# Antibody variants against a ChsH2 OB-fold protein

The target was ChsH2 C-terminal OB-fold domain-containing protein.

Target sequence: METLLKPTLYTSEGALLGGRCTCGHVFFPMQGHGCEVCGRHGADLQPMALTGRGKLLSSTVVHLHADKARATPFTIGKIALTDGPVVRTLLVDPVQQIAPGTEMVTALVPVGTGDDGSAILDLRFKPEH

Starting antibody Fv, numbered sequentially along each chain: VH: QVQLQESGPGLVKPSETLSLTCTVSGFSVTSSNLHWVRQAPGKGLEWLGVIDYDGNIFYNTPFTSRLTISVDTSKNQFSLKLSSVTAADTAVYYCARSDPRGDTHWGQGTLVTVSS VL: EIVLTQSPDFQSVTPKEKVTITCRASQSVYMFLHWYQQKPDQSPKLLIKHAYQLASGIPSRFSGSGSGTDFTLTINSLEAEDAATYYCQQALVYPFTFGQGTKLEIK

Structure prediction before any mutation:
């Protein structure tokens, strides 16, 4: 059995829970409060599964000592998703250099164990190849 | 052209290990989520487990003690071993691939009968 | 584990009529639900992915709708070749689960 750390953001297969406005704008994460392009809300904003694929725009290695559950260093990447949105997110291998323009895909990695012994999974991006 | 094909013995004795291999073509085993699903005669579909893009393995709860899924990247194959089988394990076994786009592709299935 | 309950279990239908099959999830799966068709002695065939997206090569008489916990598969003008068992499957979280199936027969 597994548990997703952020079950409102992604699936076990690494699909992302995004949204689409009737104006054509695609966004992440899904929200119903208002389209950042045209201001429509409610029924005009509909959930949309995003593929979890994109291109790396840039990355930064973070050296933090205070995070009680997080090994350091780790890498944050800025990724232009194929479906449109640009996201900032964790990469799988913080010590590996990844060139801008690299094709990226989502991966789910174990980051802890729940009280019932189940694996807790969090989302990362990694090079497709 | 994506293809998956199950292979292995069609007859397995009780208490022994059921072993199946899925040979894939048209994609790499390292680029998809790879599932085993079974269907007992006249019954519905039962998900057994998956090996994901990163090689992480997840089993359905009833099978955690008996099921092993593995991959051989050099042969573009992945495998199922189910130990300590009984007649209740008689089923058609399918391998399948999935991806975050929601696309799935299934093998033709192979019947495995557990009988003495 | 997310339980999927289909309705009806069985339906006998006249050709060219509209058929509706439902799937209810025990908790929200958002749009992460697939529909499959399985004919006798064949593997499941993907019809609808992510609640409403028609899979490649599937006739337009098939459609899907719903989100959250309540989902519907619709066949707008039944053909004889549509006699099969239909399954829903949630694709939100492992373990993946299937509905119990809906067997569709032609009168």
């Amino acid at each position: 059995m597994e548990t997703l750390l952020k079950p409102t953001l992604y699936t076990s297969e690494g699909a992302l829970l995004g949204g689409r406005c009737t104006c054509g704008h695609v966004f992440f994460p899904m929200q119903g409060h208002g389209c950042e392009v045209c201001g429509r809300h409610g029924a005009d904003l509909q959930p949309m599964a995003l593929t979890g694929r994109g291109k790396l725009l840039s990355s930064t290695v973070v050296h933090l000592h205070a995070d009680k559950a997080r090994a350091t260093p780790f890498t944050i990447g800025k990724i232009a998703l194929t479906d449109g949105p640009v996201v900032r997110t964790l990469l799988v291998d913080p010590v590996q250099q990844i060139a801008p323009g690299t094709e990226m895909v989502t991966a789910l990695v174990p980051v802890g164990t729940g009280d019932d012994g189940s694996a807790i999974l969090d989302l990362r991006f990694k090079p497709e190849h | 052209q994506v293809q998956l094909q199950e292979s292995g013995p069609g007859l397995v004795k009780p208490s022994e290990t059921l072993s199946l291999t899925c040979t894939v073509s048209g994609f790499s085993v390292t680029s998809s989520n790879l599932h085993w699903v079974r269907q007992a005669p006249g019954k519905g579909l039962e998900w057994l487990g998956v090996i994901d893009y990163d090689g992480n393995i997840f089993y359905n709860t009833p099978f955690t003690s008996r099921l092993t899924i593995s991959v051989d990247t050099s042969k573009n194959q992945f495998s199922l071993k189910l130990s300590s089988v009984t007649a209740a394990d008689t089923a058609v076994y399918y391998c399948a691939r999935s991806d975050p786009r929601g696309d799935t592709h299934w093998g033709q299935g192979t019947l495995v009968t557990v009988s003495s | 584990e997310i339980v999927l309950t289909q309705s009806p279990d069985f339906q006998s239908v006249t050709p060219k009529e509209k058929v509706t099959i439902t799937c209810r999830a025990s908790q929200s799966v958002y749009m992460f639900l697939h529909w499959y068709q399985q004919k006798p002695d064949q593997s499941p065939k993907l019809l609808i992915k992510h609640a409403y997206q028609l899979a490649s090569g599937i006739p337009s008489r098939f459609s899907g709708s719903g989100s959250g916990t309540d989902f519907t598969l619709t066949i707008n003008s039944l053909e004889a070749e549509d006699a099969a068992t239909y399954y829903c499957q949630q694709a939100l979280v492992y373990p993946f689960t299937f509905g119990q199936g809906t067997k569709l027969e032609i009168k």

Every structure and outcome here reflects how a prediction model saw the interface, and none was measured in a lab.

1. Against the target, the light-chain Tyr52Leu variant was predicted to perform on par with its parent, the starting design. Tyrosine had hydrogen-bonded to the backbone of target Pro47, whereas leucine made no lasting contact. That bond apparently contributed little, and the parent stayed unchanged.

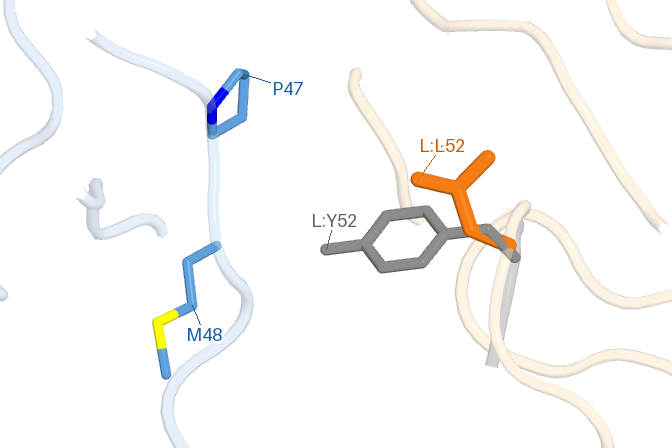
Light-chain Tyr52Leu beside target Pro47 and Met48, with the old side chain in gray, the new one in orange and target residues in blue. Each close-up shows one of several predicted models, with close polar atoms joined by dashes; only those that persist from model to model count as bonds in the text.

2. The light-chain Tyr30Arg variant probably bound less strongly, according to the prediction, and was set aside. Both side chains rested against target Leu17, so the difference may lie in the quality of that contact. An aromatic ring offers leucine a broad nonpolar face, while arginine is flexible and charged.

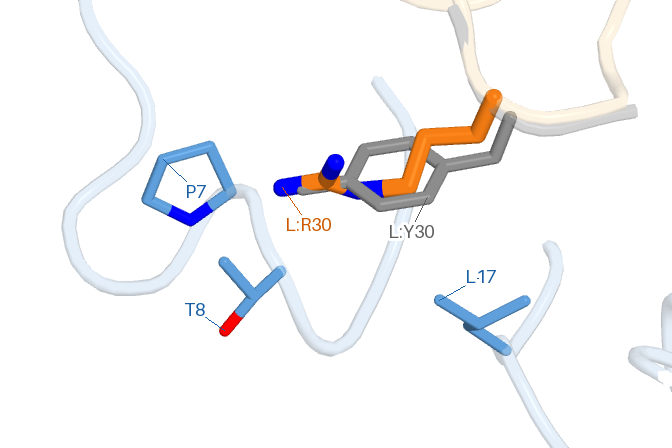
Light-chain Tyr30Arg with target Pro7, Thr8 and Leu17.

3. As for heavy-chain His35Arg, the antibody ended up with far worse predicted binding, and the parent was kept. Histidine had only grazed target Glu13, and with arginine the antibody could not be placed reliably on the target. A positive charge near glutamate might look attractive, but the longer side chain may not have fitted.

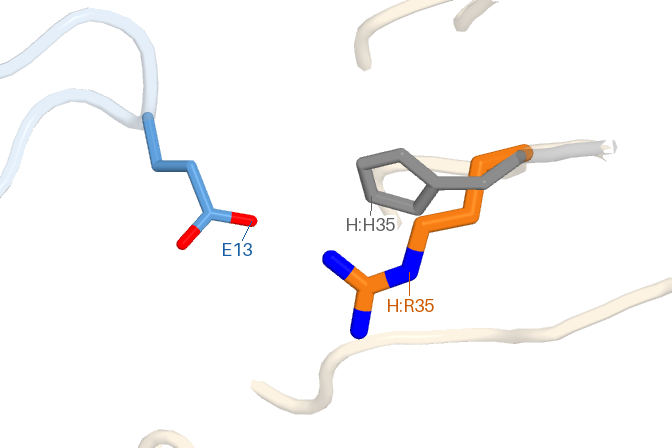
Heavy-chain His35Arg near target Glu13, with the variant laid onto the parent's pose.

4. Heavy-chain Arg101Ser was expected to improve binding, and this variant became the parent. Arginine, in CDR-H3, had leaned on target Thr51, which serine hardly reached. Reduced contact does not itself explain a gain, but removing a positive charge may have eased repulsion from nearby target Arg53.

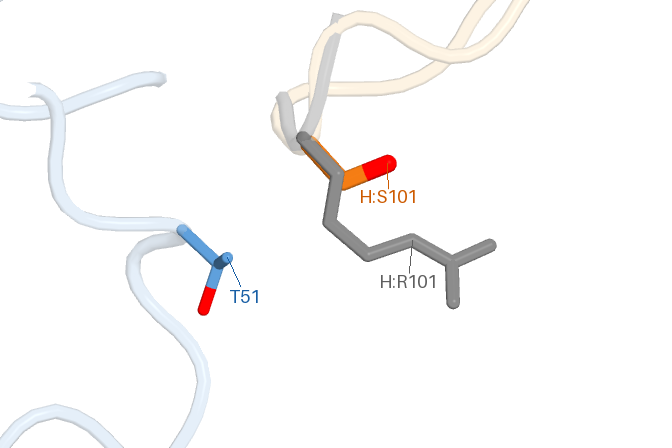
Heavy-chain Arg101Ser next to target Thr51.

5. The heavy-chain Asn56Tyr variant was predicted to perform far worse than the parent and was dropped. Asparagine's hydrogen bond to the backbone of target Leu108 gave way to packing against target Pro110. Nearby, heavy-chain Tyr53 lost its bond to target Thr106, and heavy-chain Asp54 lost contacts with target Ala107 and Leu108. The bulky ring seems to have dislodged CDR-H2, which new light-chain contacts with target Glu2 and Leu4 did not offset.

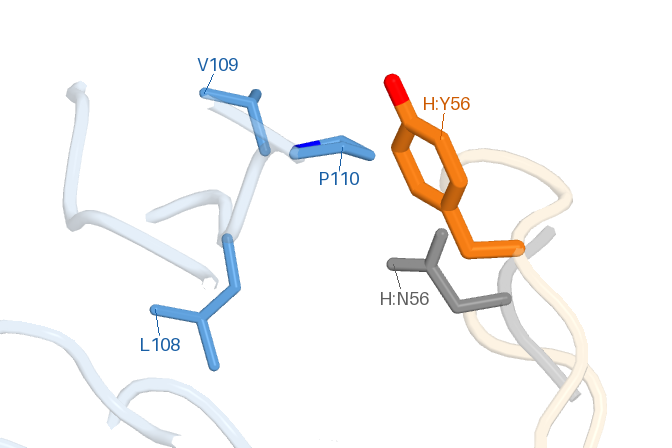
Heavy-chain Asn56Tyr alongside target Leu108, Val109 and Pro110.

6. The light-chain Phe32Leu variant was modelled as binding about as strongly as the parent, which stayed in place. Phenylalanine had touched target Thr11, Leu17 and Ala49, and leucine kept only Thr11. Light-chain Met31 also lost touch with target Leu17, while light-chain Tyr52 picked up a backbone bond to target Pro47. A smaller nonpolar side chain seemed to be enough here.

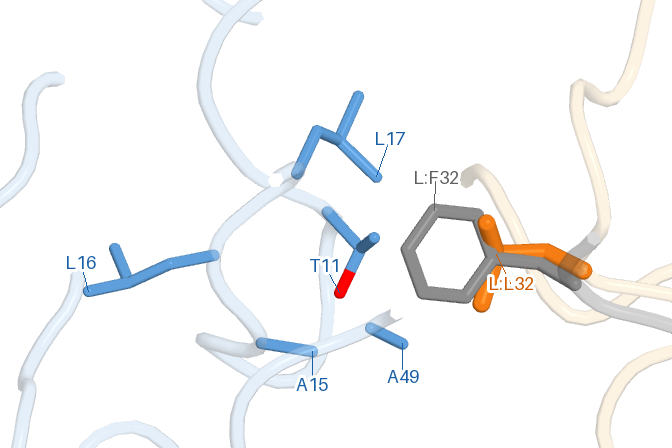
Light-chain Phe32Leu among target Thr11, Ala15, Leu16, Leu17 and Ala49.

7. With heavy-chain Ile57Val, predicted binding ended up about where it had been, and the replacement was not kept. Isoleucine had only brushed target Glu2, and valine had no consistent partner. Trimming such a peripheral side chain presumably left the interface with little to lose.

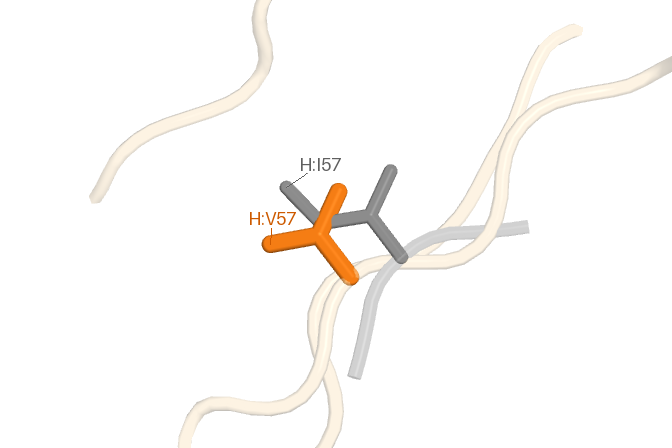
Heavy-chain Ile57Val, with no target residue close enough to be drawn.

8. Heavy-chain Pro100Leu was expected to leave binding much as it was, so the parent stood. Both residues lay against target Gly14 and Thr51, but leucine traded target Ala15 for Arg53. Light-chain Val93 gained contact with target Leu4, while heavy-chain Asp54 lost its backbone bond to target Leu108. These exchanges may have roughly cancelled.

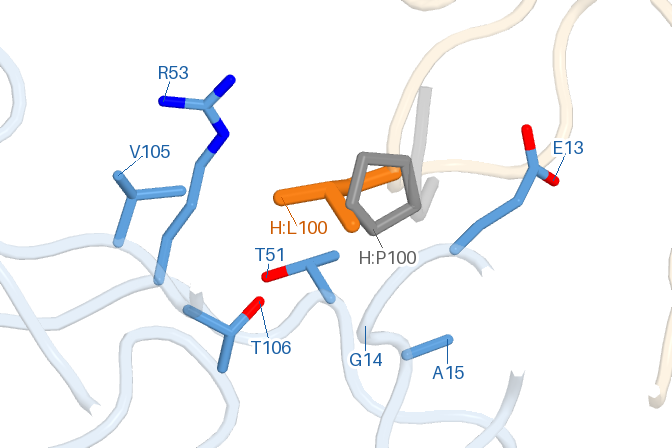
Heavy-chain Pro100Leu with target residues including Gly14, Ala15, Thr51 and Arg53.

9. Against the target, the light-chain Phe32Tyr variant performed worse than the parent in the prediction and was discarded. Tyrosine kept phenylalanine's partners, reached target Ala15 and hydrogen-bonded to the backbone of target Leu16. Elsewhere, light-chain Val93 met target Leu4, but heavy-chain Asp54 lost contacts with target Ala107 and Leu108. Accommodating a hydroxyl in this largely nonpolar patch may have cost more than the new bond returned.

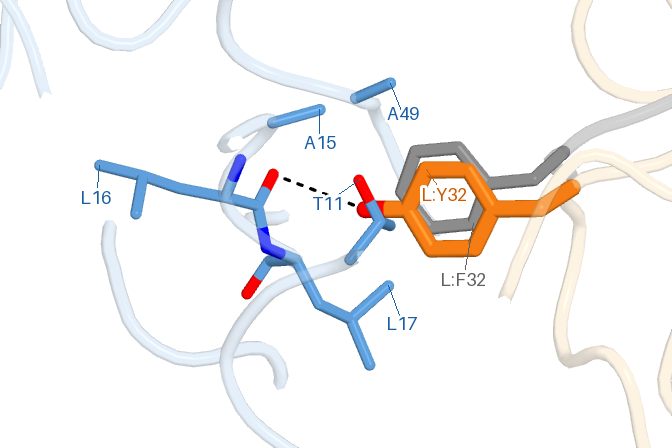
Light-chain Phe32Tyr among target Thr11, Ala15, Leu16, Leu17 and Ala49.

10. The light-chain Tyr94Asp variant was predicted to bind far less strongly and went no further. Tyrosine, in CDR-L3, had made a backbone hydrogen bond with target Ser12 and lain against Ser12 and Glu13. With aspartate, no dependable binding arrangement emerged. Plausibly, the replacement both removed a packing surface and set a negative charge against target Glu13.

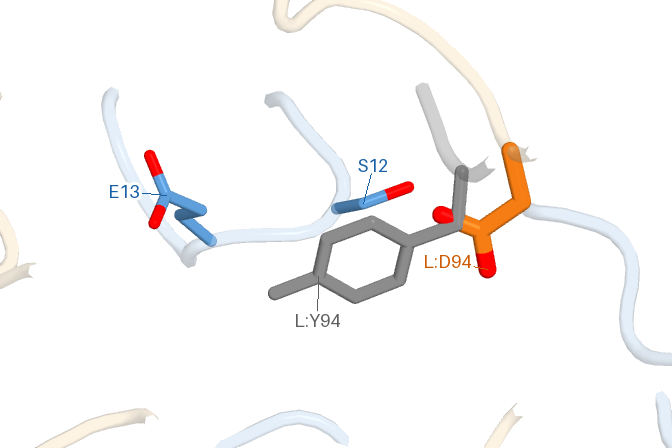
Light-chain Tyr94Asp near target Ser12 and Glu13, with the variant laid onto the parent's pose.

11. As for heavy-chain Ile57Tyr and Phe58Met combined with light-chain Val93Asn, computed binding ended up far worse, and none was kept. Heavy-chain Phe58 had packed against target Glu2 and Leu121, while heavy-chain Ile57 skimmed target Glu2 and light-chain Val93 skimmed target Leu4 and Ser12. The variant's position on the target was uncertain. Losing the phenylalanine ring is one possible cause, but the trial could not separate the replacements.

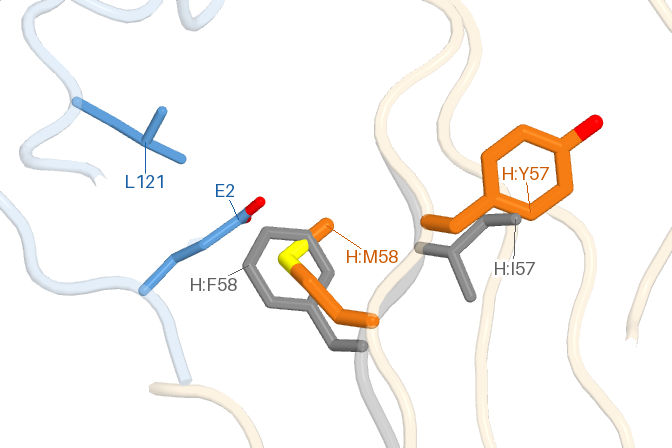
Heavy-chain Phe58Met and Ile57Tyr with target Glu2 and Leu121.

12. Together, heavy-chain Asp99Asn, Ser101Glu and Thr104Gly were expected to improve binding, and all three passed into the new parent. Where serine had hardly reached the target, glutamate packed against target Thr51 and Arg53 and formed a salt bridge with the latter. Heavy-chain position 99 still only grazed target Glu13, though now without a like charge, and position 104 had no stable contact before or after. Light-chain Phe32 gained target Ala15, and heavy-chain Asp54 lost its backbone bond to target Leu108. Better charge matching is a reasonable reading, but no single replacement can take the credit.

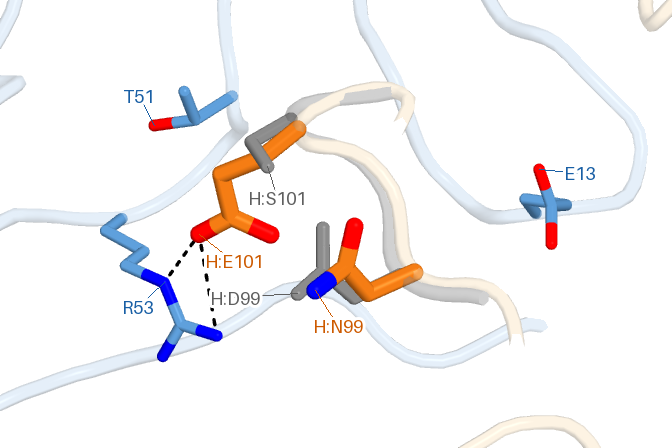
Heavy-chain Ser101Glu and Asp99Asn with target Glu13, Thr51 and Arg53.

13. The light-chain Met31Ala variant was predicted to outperform the parent and took its place. Methionine had touched target Leu17, Pro47, Met48 and Ala49, while alanine kept only Pro47 and Met48. However, light-chain framework residue Ser67 now hydrogen-bonded to target Gln46 and met Pro47, and light-chain Leu92 reached target Leu17. Although heavy-chain Pro100 lost target Gly14, the smaller side chain may have let the light chain settle closer.

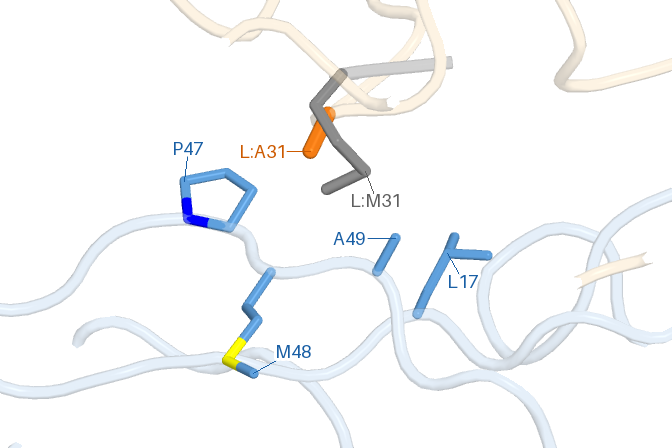
Light-chain Met31Ala facing target Leu17, Pro47, Met48 and Ala49.

14. The light-chain Ala31Trp variant was computed to bind far less strongly, so alanine stayed. Tryptophan added target Leu17 to alanine's partners, but light-chain Ser67 lost target Gln46 and Pro47, and light-chain Leu92 lost target Leu17. New heavy-chain contacts with target Gly14, Thr106 and Lys126 did not compensate. As with methionine, bulk here appeared to hold neighboring light-chain residues away from the target.

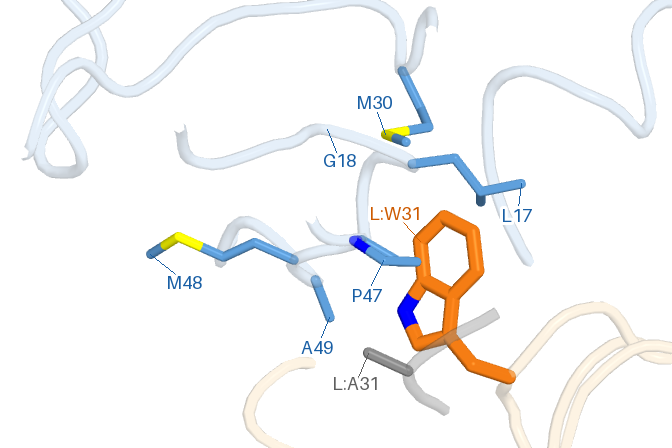
Light-chain Ala31Trp with target residues including Leu17, Pro47, Met48 and Ala49.

15. With heavy-chain Tyr53Thr, the antibody ended up binding about as well as before in the prediction, and the parent was retained. Tyrosine had hydrogen-bonded to the backbone of target Thr106, whereas threonine made only glancing contact with target Lys126. As in the first trial, a tyrosine's bond to the target backbone seemed dispensable.

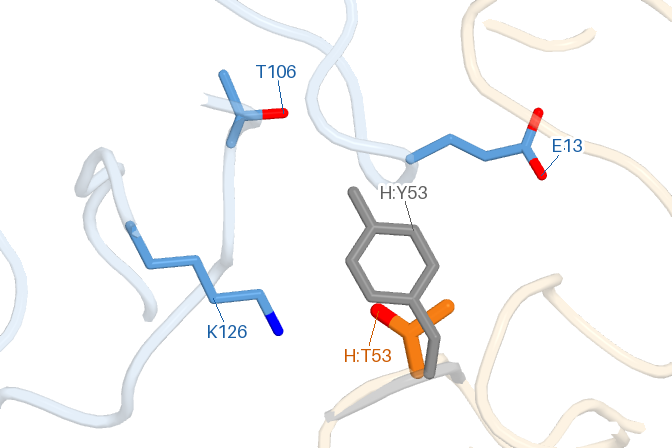
Heavy-chain Tyr53Thr with target Glu13, Thr106 and Lys126.

The best design overall was the variant from trial 13, predicted to bind far better than the start and modelled with a confident interface. It carried heavy-chain Asp99Asn, Arg101Glu (by way of serine) and Thr104Gly, along with light-chain Met31Ala.

Final sequence: VH: QVQLQESGPGLVKPSETLSLTCTVSGFSVTSSNLHWVRQAPGKGLEWLGVIDYDGNIFYNTPFTSRLTISVDTSKNQFSLKLSSVTAADTAVYYCARSNPEGDGHWGQGTLVTVSS VL: EIVLTQSPDFQSVTPKEKVTITCRASQSVYAFLHWYQQKPDQSPKLLIKHAYQLASGIPSRFSGSGSGTDFTLTINSLEAEDAATYYCQQALVYPFTFGQGTKLEIK

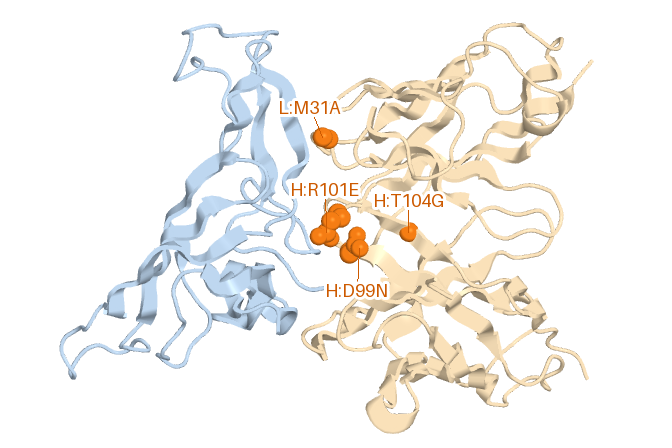
The whole final complex, with the target in pale blue, the antibody in pale orange and side chains that differ from the start as orange spheres.

For this target, the predictions favored a binder that engaged the loop around target Ser12 and Glu13. Light-chain Leu92, Tyr94 and Phe96 met that loop, and heavy-chain Asn33 and Ser98 hydrogen-bonded to its glutamate, though only Tyr94 among these was varied. Around target Leu17 and Pro47 to Ala49, they favored tyrosine over arginine at light-chain 30, a small residue at 31 and a nonpolar one, phenylalanine or leucine, at 32.

On the heavy chain, they favored Asn56 bonded to the backbone of target Leu108, and a CDR-H3 combining Asn99, Gly104 and an acidic residue at 101 facing target Arg53. The best design also kept heavy-chain Asp54 paired with target Lys126 and heavy-chain Phe58 against target Leu121. Heavy-chain 53, 57 and 100 and light-chain 52 tolerated the single replacements tried.

The predictions argued against arginine at heavy-chain 35 or 101, large rings at heavy-chain 56 or light-chain 31, tyrosine at light-chain 32 and aspartate at light-chain 94. Matching size and charge to each patch appeared to matter more than adding contacts to any one side chain.